# A helical minibinder against a Clp amino-terminal domain protein

The starting design was a 90-residue minibinder that rested its first and third helices against a largely helical patch of its target, a Clp amino-terminal domain-containing protein and pathogenicity island component from Streptosporangiales. All structures and binding outcomes described here were computed rather than measured.

Target sequence: MRVFHRRIKVLHRPVSPLLTWNAIRTLDLAGKEAADHRHAHIAPEHLLLALTRFESGMAVKALDELGISPQTTLSEVERHIEPGSSAPAGEIPLSPRTERVLRLSHHEATLLGKCHVGTEHLLLGILAEGESIAARILTMMGADLSATRRGVIRVLLREAHEA

Starting design: MSEEEREEDEEWLEFLFSSVDIFFEEMRRLIERHGLGELEEERRRLKRELLRRLRRARRSGKSRDLSIAAVSVLRVQNRFKELVQERIAR

In silico complex, binder last:
């Protein structure tokens, strides 16, 4: 796995999570999703949409363990997202809730013994924050935090044996 | 605690036990193939420790003990695999 170090400064204290390549790409795609929906901030919903784009990524594999396809996830999120009025010019900032998601993603990575935040930890971060539309959609589909963490661990242990 | 929850926990435990057995057998083969016999005692020690923790979690029936055991399996197996791979690369 190729890792690119991207530091994200959040709040007053710098929070500098190291991100995997797929996690960096996910954040970039989330920005594009926010722009395409004409939203002023990147919300956890945009992050979840972006996660579905990486069908071979760990987040999608974990959801697959729970019987949740990326196509189903995409459909449910799109049903709940309304178009915005206009996006700001330039880069679209993270919402405060998305900043909390990233902080919780770093916590989830640490709990699983990783120093880099991957797509699986972004998924767990959405669920750990728990209050976004994205988290509620996931929970409705059967991907609560506990079940999803077991799914992540299952994939990680299986792939460790194959590598 | 519902019957369904107990069945899910037992299936999870069986997966974790299987993962430990499969992983440490794979490591035994790698150690033998690459002449890393100095790691064999540590391999056996780590396997025993993880199995002990899993058996404790099963006996206690406590969700917290099960969660701790599952994370331990993941962290210990990753760390030991990294050690073996580092020694192969030398």
């Amino acid at each position: 796995m190729r890792v690119f170090h991207r530091r994200i400064k959040v709040l007053h204290r710098p929070v500098s999570p190291l991100l995997t390549w797929n996690a960096i790409r996910t954040l970039d795609l989330a920005g594009k999703e926010a722009a395409d929906h004409r939203h002023a901030h990147i919300a956890p919903e945009h992050l979840l949409l972006a996660l579905t784009r990486f069908e071979s990524g760990m987040a999608v594999k974990a959801l697959d363990e729970l019987g949740i396809s990326p196509q189903t996830t995409l459909s449910e999120v799109e049903r709940h997202i309304e178009p915005g009025s206009s996006a700001p010019a330039g880069e679209i900032p993270l919402s405060p809730r998305t900043e909390r998601v990233l902080r919780l993603s770093h916590h989830e990575a640490t709990l699983l013994g990783k120093c880099h935040v991957g797509t699986e930890h972004l998924l767990l971060g959405i669920l750990a924050e728990g209050e976004s539309i994205a988290a509620r959609i996931l929970t409705m589909m059967g991907a609560d935090l506990s079940a999803t963490r077991r799914g992540v661990i299952r994939v990680l242990l299986r792939e460790a044996h194959e590598a | 605690m519902s019957e369904e929850e107990r069945e899910e926990d037992e299936e999870w435990l069986e997966f974790l036990f299987s993962s430990v057995d499969i992983f440490f057998e794979e490591m035994r083969r790698l150690i033998e193939r690459h002449g890393l016999g100095e790691l064999e005692e540590e391999r056996r020690r780590l396997k025993r420790e993880l199995l002990r923790r899993l058996r404790r979690a099963r006996r206690s029936g406590k969700s917290r003990d099960l969660s701790i055991a599952a994370v331990s399996v993941l962290r210990v197996q990753n760390r030991f695999k990294e050690l073996v791979q580092e020694r192969i690369a030398r």

On binder helix 1, Asp9 formed a salt bridge with the target's Arg150. Trp12 lay against target Arg150, Ile153 and Arg154, Phe15 covered target Arg154 and Leu157, and Ile22 and Glu26 met target His161.

On binder helix 3, Val73 touched target Leu157, while Leu74 sat among target Leu112, Leu156 and Leu157. The binder's Arg75 lay beside target Gly113 and hydrogen-bonded to the target backbone at Thr110 and Leu111, and its Lys81 bonded to the target backbone at Ala160.

## The target surface from Arg150 to His161

The first mutant carried F15R/S19F, and its predicted affinity worsened sharply. Binder Phe15 had covered target Leu157 and Arg154, while Ser19 had only grazed target Leu157 and His161. The mutant could not be placed reliably on the target. Charge at a hydrophobic contact or crowding at position 19 could have been responsible, but the pair did not separate these effects.

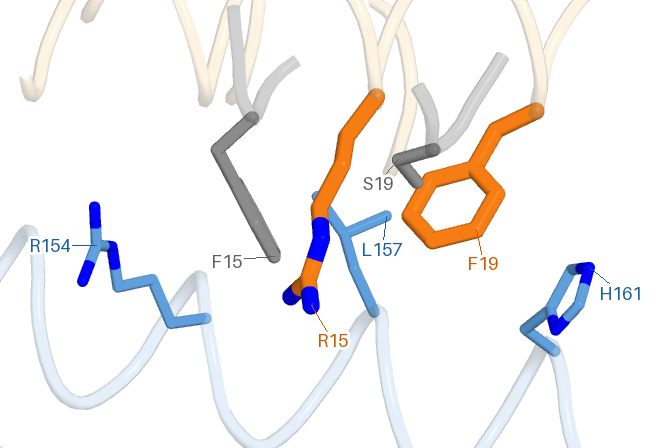
F15R/S19F near target Arg154, Leu157 and His161, with old side chains in gray, new ones in orange and target residues in blue. In every panel, a dashed line is a polar contact in that particular model; some don't hold up in repeat predictions, and the text doesn't count them.

Binding was evaluated for D9L, which was predicted to hurt it badly. Leucine could not replace the salt bridge between binder Asp9 and target Arg150, and no dependable binding arrangement emerged. This suggested that the charge pair helped anchor helix 1.

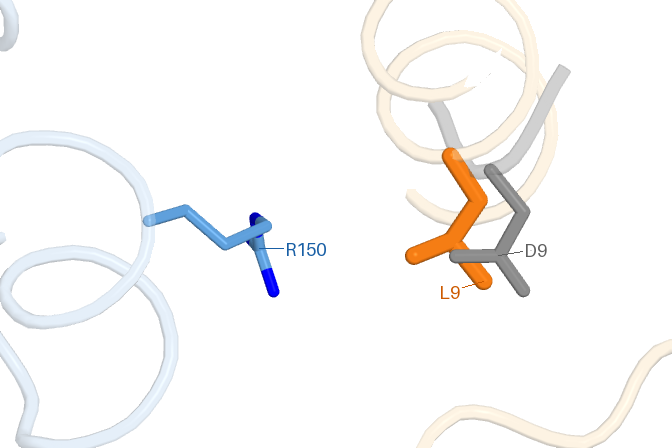
D9L beside target Arg150.

L66F, on helix 3, amounted to a setback in predicted binding. Both leucine and phenylalanine merely brushed target Arg150, so the contacts did not explain the loss.

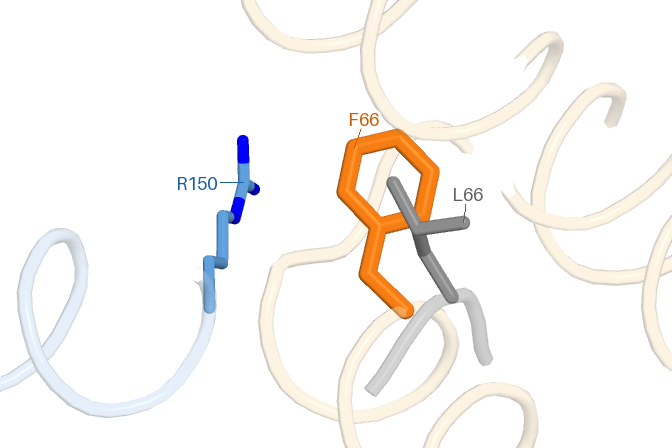
L66F with target Arg150.

With K81L, computed affinity fell steeply. Binder Lys81 had donated a hydrogen bond to the backbone of target Ala160, which a leucine side chain cannot do. The mutant's position on the target became uncertain, perhaps because that bond had steadied this end of helix 3.

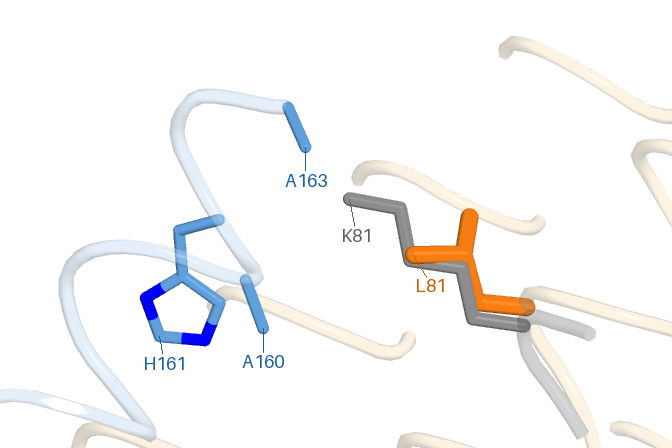
K81L near target Ala160, His161 and Ala163.

F15K was evaluated next and greatly hurt modelled binding. A flexible, charged chain replaced the ring lying over target Arg154 and Leu157, and no convincing complex formed. Lysine, like arginine earlier, probably covered the leucine poorly while bringing positive charge close to a target arginine.

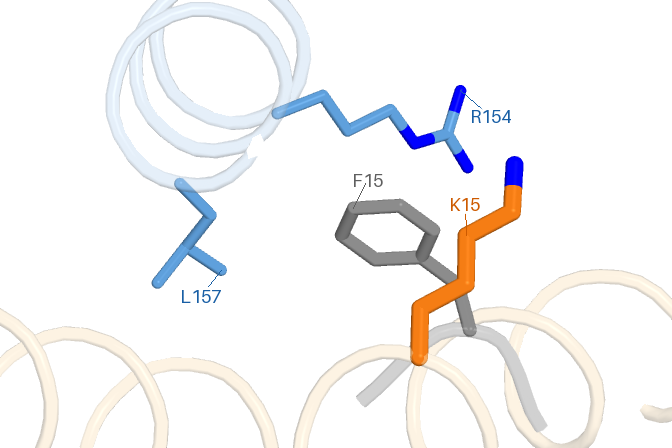
F15K beside target Arg154 and Leu157.

The prediction for D9R was a major setback. The binder's acidic partner for target Arg150 became a like charge, and the mutant found no reliable fit. Since neutral leucine had also fared badly, losing the salt bridge may have been enough, even without repulsion.

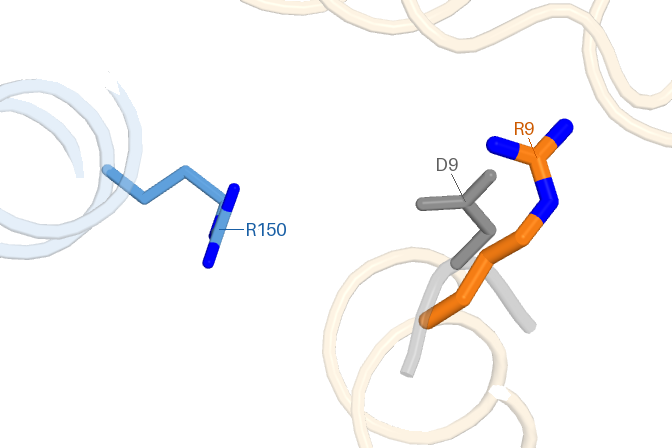
D9R with target Arg150.

For L66P, predicted affinity dropped heavily. Binder Leu66 had made only glancing contact with target Arg150, yet the proline mutant could not be docked with confidence. Proline lacks the backbone amide hydrogen that a helix uses, so distortion of helix 3 could explain why it cost more than phenylalanine.

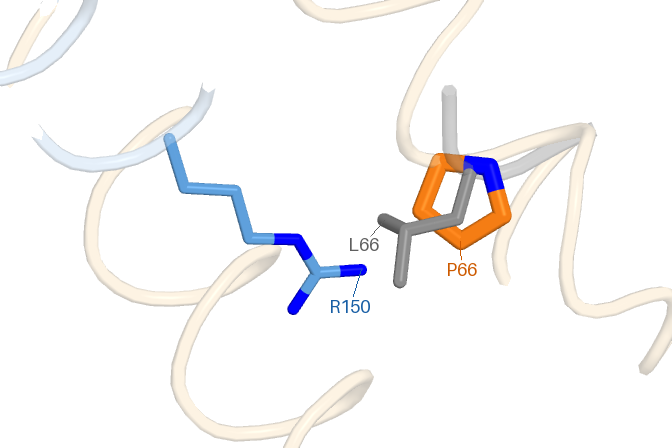
L66P near target Arg150.

Evaluation of W12A/A70K showed severe harm to computed binding. Alanine removed the broad ring spanning target Arg150, Ile153 and Arg154, while lysine put a long, charged chain where binder Ala70 had just reached target Ile153. No trustworthy arrangement remained, and either mutation could have been the cause. The starting design was still the running best.

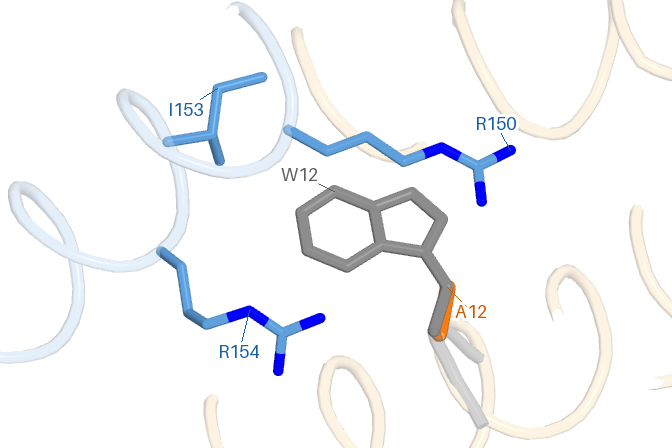
W12A, with the mutant laid onto the earlier design's pose, near target Arg150, Ile153 and Arg154.

## The middle of binder helix 3

E26S/S67D was an improvement in predicted binding and became the running best. Binder Ser67 had lacked a steady partner, whereas Asp67 formed a salt bridge with target Arg150, giving that arginine an acidic neighbour from helix 3 as well as helix 1. Meanwhile, binder position 26 let go of target His161, and binder Ser19 gained a hydrogen bond to it. The salt bridge was a plausible source of the gain, although neither mutation was tried alone.

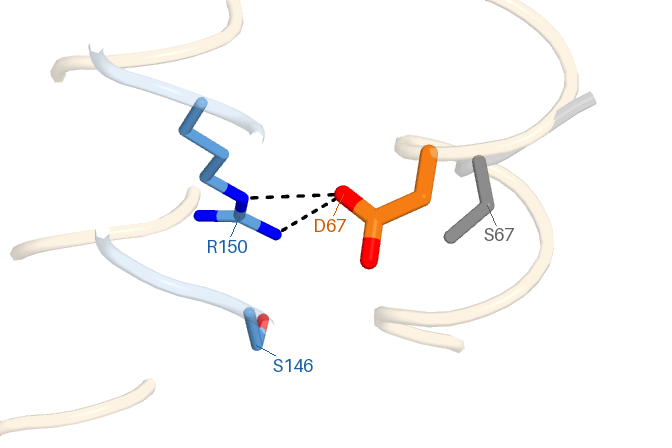
S67D with target Ser146 and Arg150.

When L74A was added, modelled affinity improved, and this mutation too was carried forward. Binder Leu74 had contacted target Leu112, Leu156 and Leu157; the smaller alanine settled against target Ile153. Elsewhere, binder Asp67 gained a hydrogen bond to target Ser146, Val71 met target Leu111, and Asn78 bonded to the backbone of target Gly113, while Arg75 lost its bond to target Thr110. Trimming the side chain seemed to let helix 3 seat itself better, showing how a large hydrophobic residue can make good local contacts and still be worth shrinking.

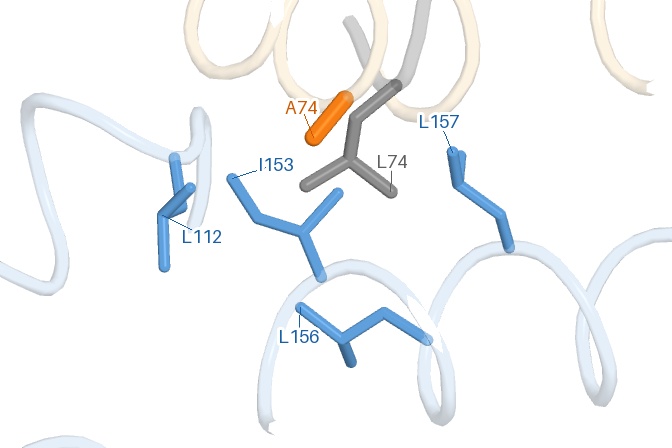
L74A among target Leu112, Ile153, Leu156 and Leu157.

## The aromatic face of binder helix 1

Binding was then evaluated for W12K/K81F, which was predicted to weaken it greatly. Binder Trp12 had still spanned target Arg150, Ile153 and Arg154, but Lys81 by now only skimmed target Ala160 and Ala163. The mutant had no well-defined placement. Lysine between target arginines looked unfavourable, though phenylalanine at position 81 could also have contributed.

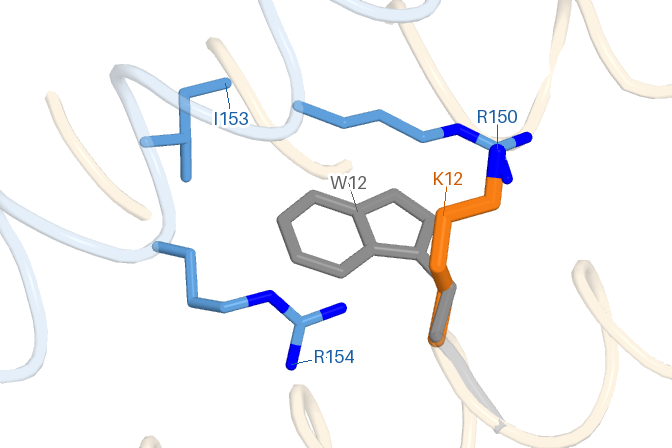
W12K, with the mutant laid onto the earlier design's pose, beside target Arg150, Ile153 and Arg154.

F15Y/I22N proved a large setback in computed binding. Tyrosine kept the ring contacts with target Arg154 and Leu157, but asparagine scarcely reached target His161, where isoleucine had rested. Binder Ser19 lost its contact with target Leu157 and Asp67 its bond to target Ser146, although Lys81 gained contact with target Ala163. Both mutations added polarity at positions held by nonpolar side chains, and either may have unsettled the interface.

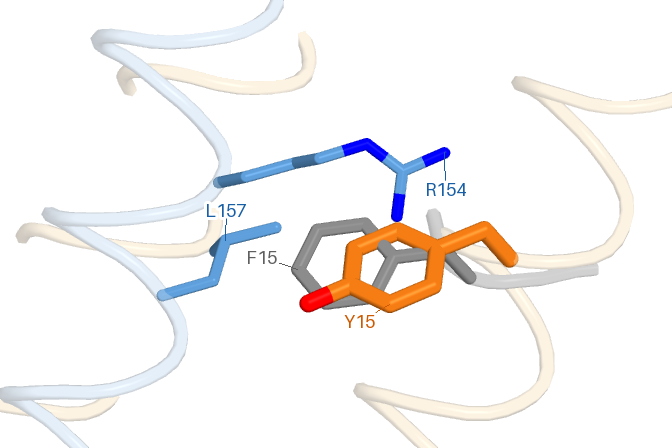
F15Y beside target Arg154 and Leu157.

With W12F, predicted affinity improved, making this mutant the running best. Phenylalanine touched target Arg150, Ile153 and Arg154 just as tryptophan had, so the contacts alone did not explain the gain. An aromatic face can lie against both isoleucine and the flat ends of arginines, and the smaller ring may have done so more comfortably.

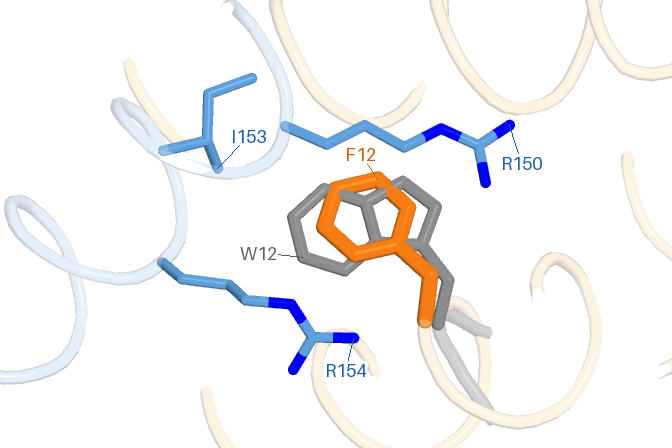
W12F against target Arg150, Ile153 and Arg154.

## Binder helix 3 near target Gly113 and Ile153

R75S was evaluated and neither helped nor hurt modelled binding appreciably, so the running best kept its arginine. Binder Arg75 had bonded to the backbone of target Leu111 and leaned on target Leu112 and Gly113. Serine retained only the Leu112 contact, suggesting that the other interactions brought little net benefit.

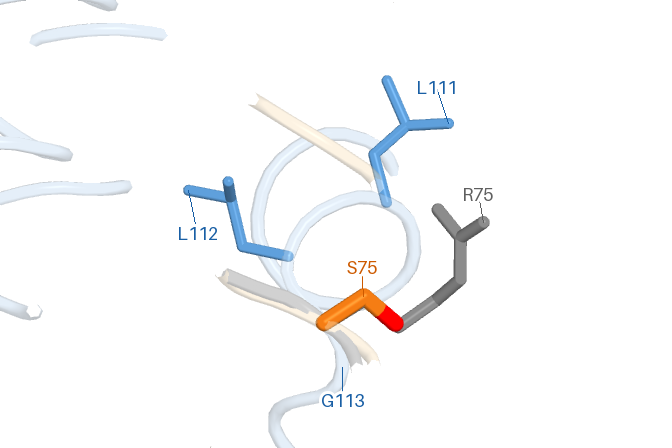
R75S, with the old binder laid onto the new pose, near target Leu111, Leu112 and Gly113.

A70Y came out as a severe setback in predicted binding. Binder Ala70 had lightly touched target Ile153, whereas tyrosine pressed against target Arg149, Arg150 and Ile153, and binder Asp67 lost its hydrogen bond to target Ser146. Despite making more contact, the bulky ring probably disturbed the seating of helix 3.

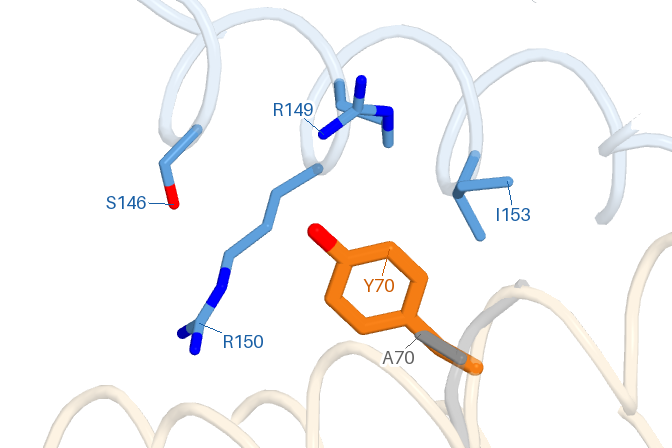
A70Y with target Ser146, Arg149, Arg150 and Ile153.

## The whole interface

The overall best design carried W12F/E26S/S67D/L74A. It was predicted to bind far better than the starting design, and its interface was modelled with confidence.

Final design: MSEEEREEDEEFLEFLFSSVDIFFESMRRLIERHGLGELEEERRRLKRELLRRLRRARRSGKSRDLDIAAVSVARVQNRFKELVQERIAR

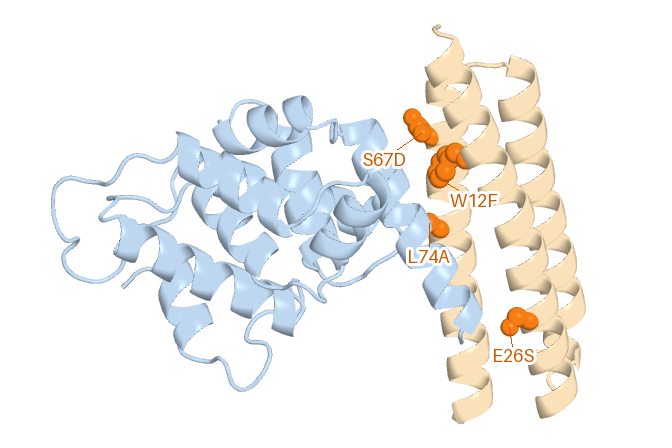
The final complex, with the target in pale blue, the binder in pale orange and side chains that differ from the start as orange spheres.

On binder helix 1, the predictions favoured aspartate at position 9 to pair with target Arg150, and phenylalanines at 12 and 15 to cover target Ile153, Leu157 and the neighbouring arginines. A small polar Ser19 and a hydrophobic Ile22 engaged target His161, although neither was varied alone.

On binder helix 3, they favoured small side chains at 70 and 74 and, as part of a double mutation, aspartate at 67 to reach target Arg150 and Ser146. Binder Val71 and Val73 supplied hydrophobic contact with target leucines, while Asn78 and Arg79 met the target loop around Gly113. Position 75 tolerated serine.

The predictions argued against removing the acid at binder position 9, placing positive charge near the target's arginines, adding bulk at 70, or making 15 and 22 more polar together. Leu66 was preferred to phenylalanine and especially proline, and Lys81 to leucine. Overall, they favoured acidic partners for target Arg150, compact aromatic rings alongside it, and side chains small enough to let helix 3 settle.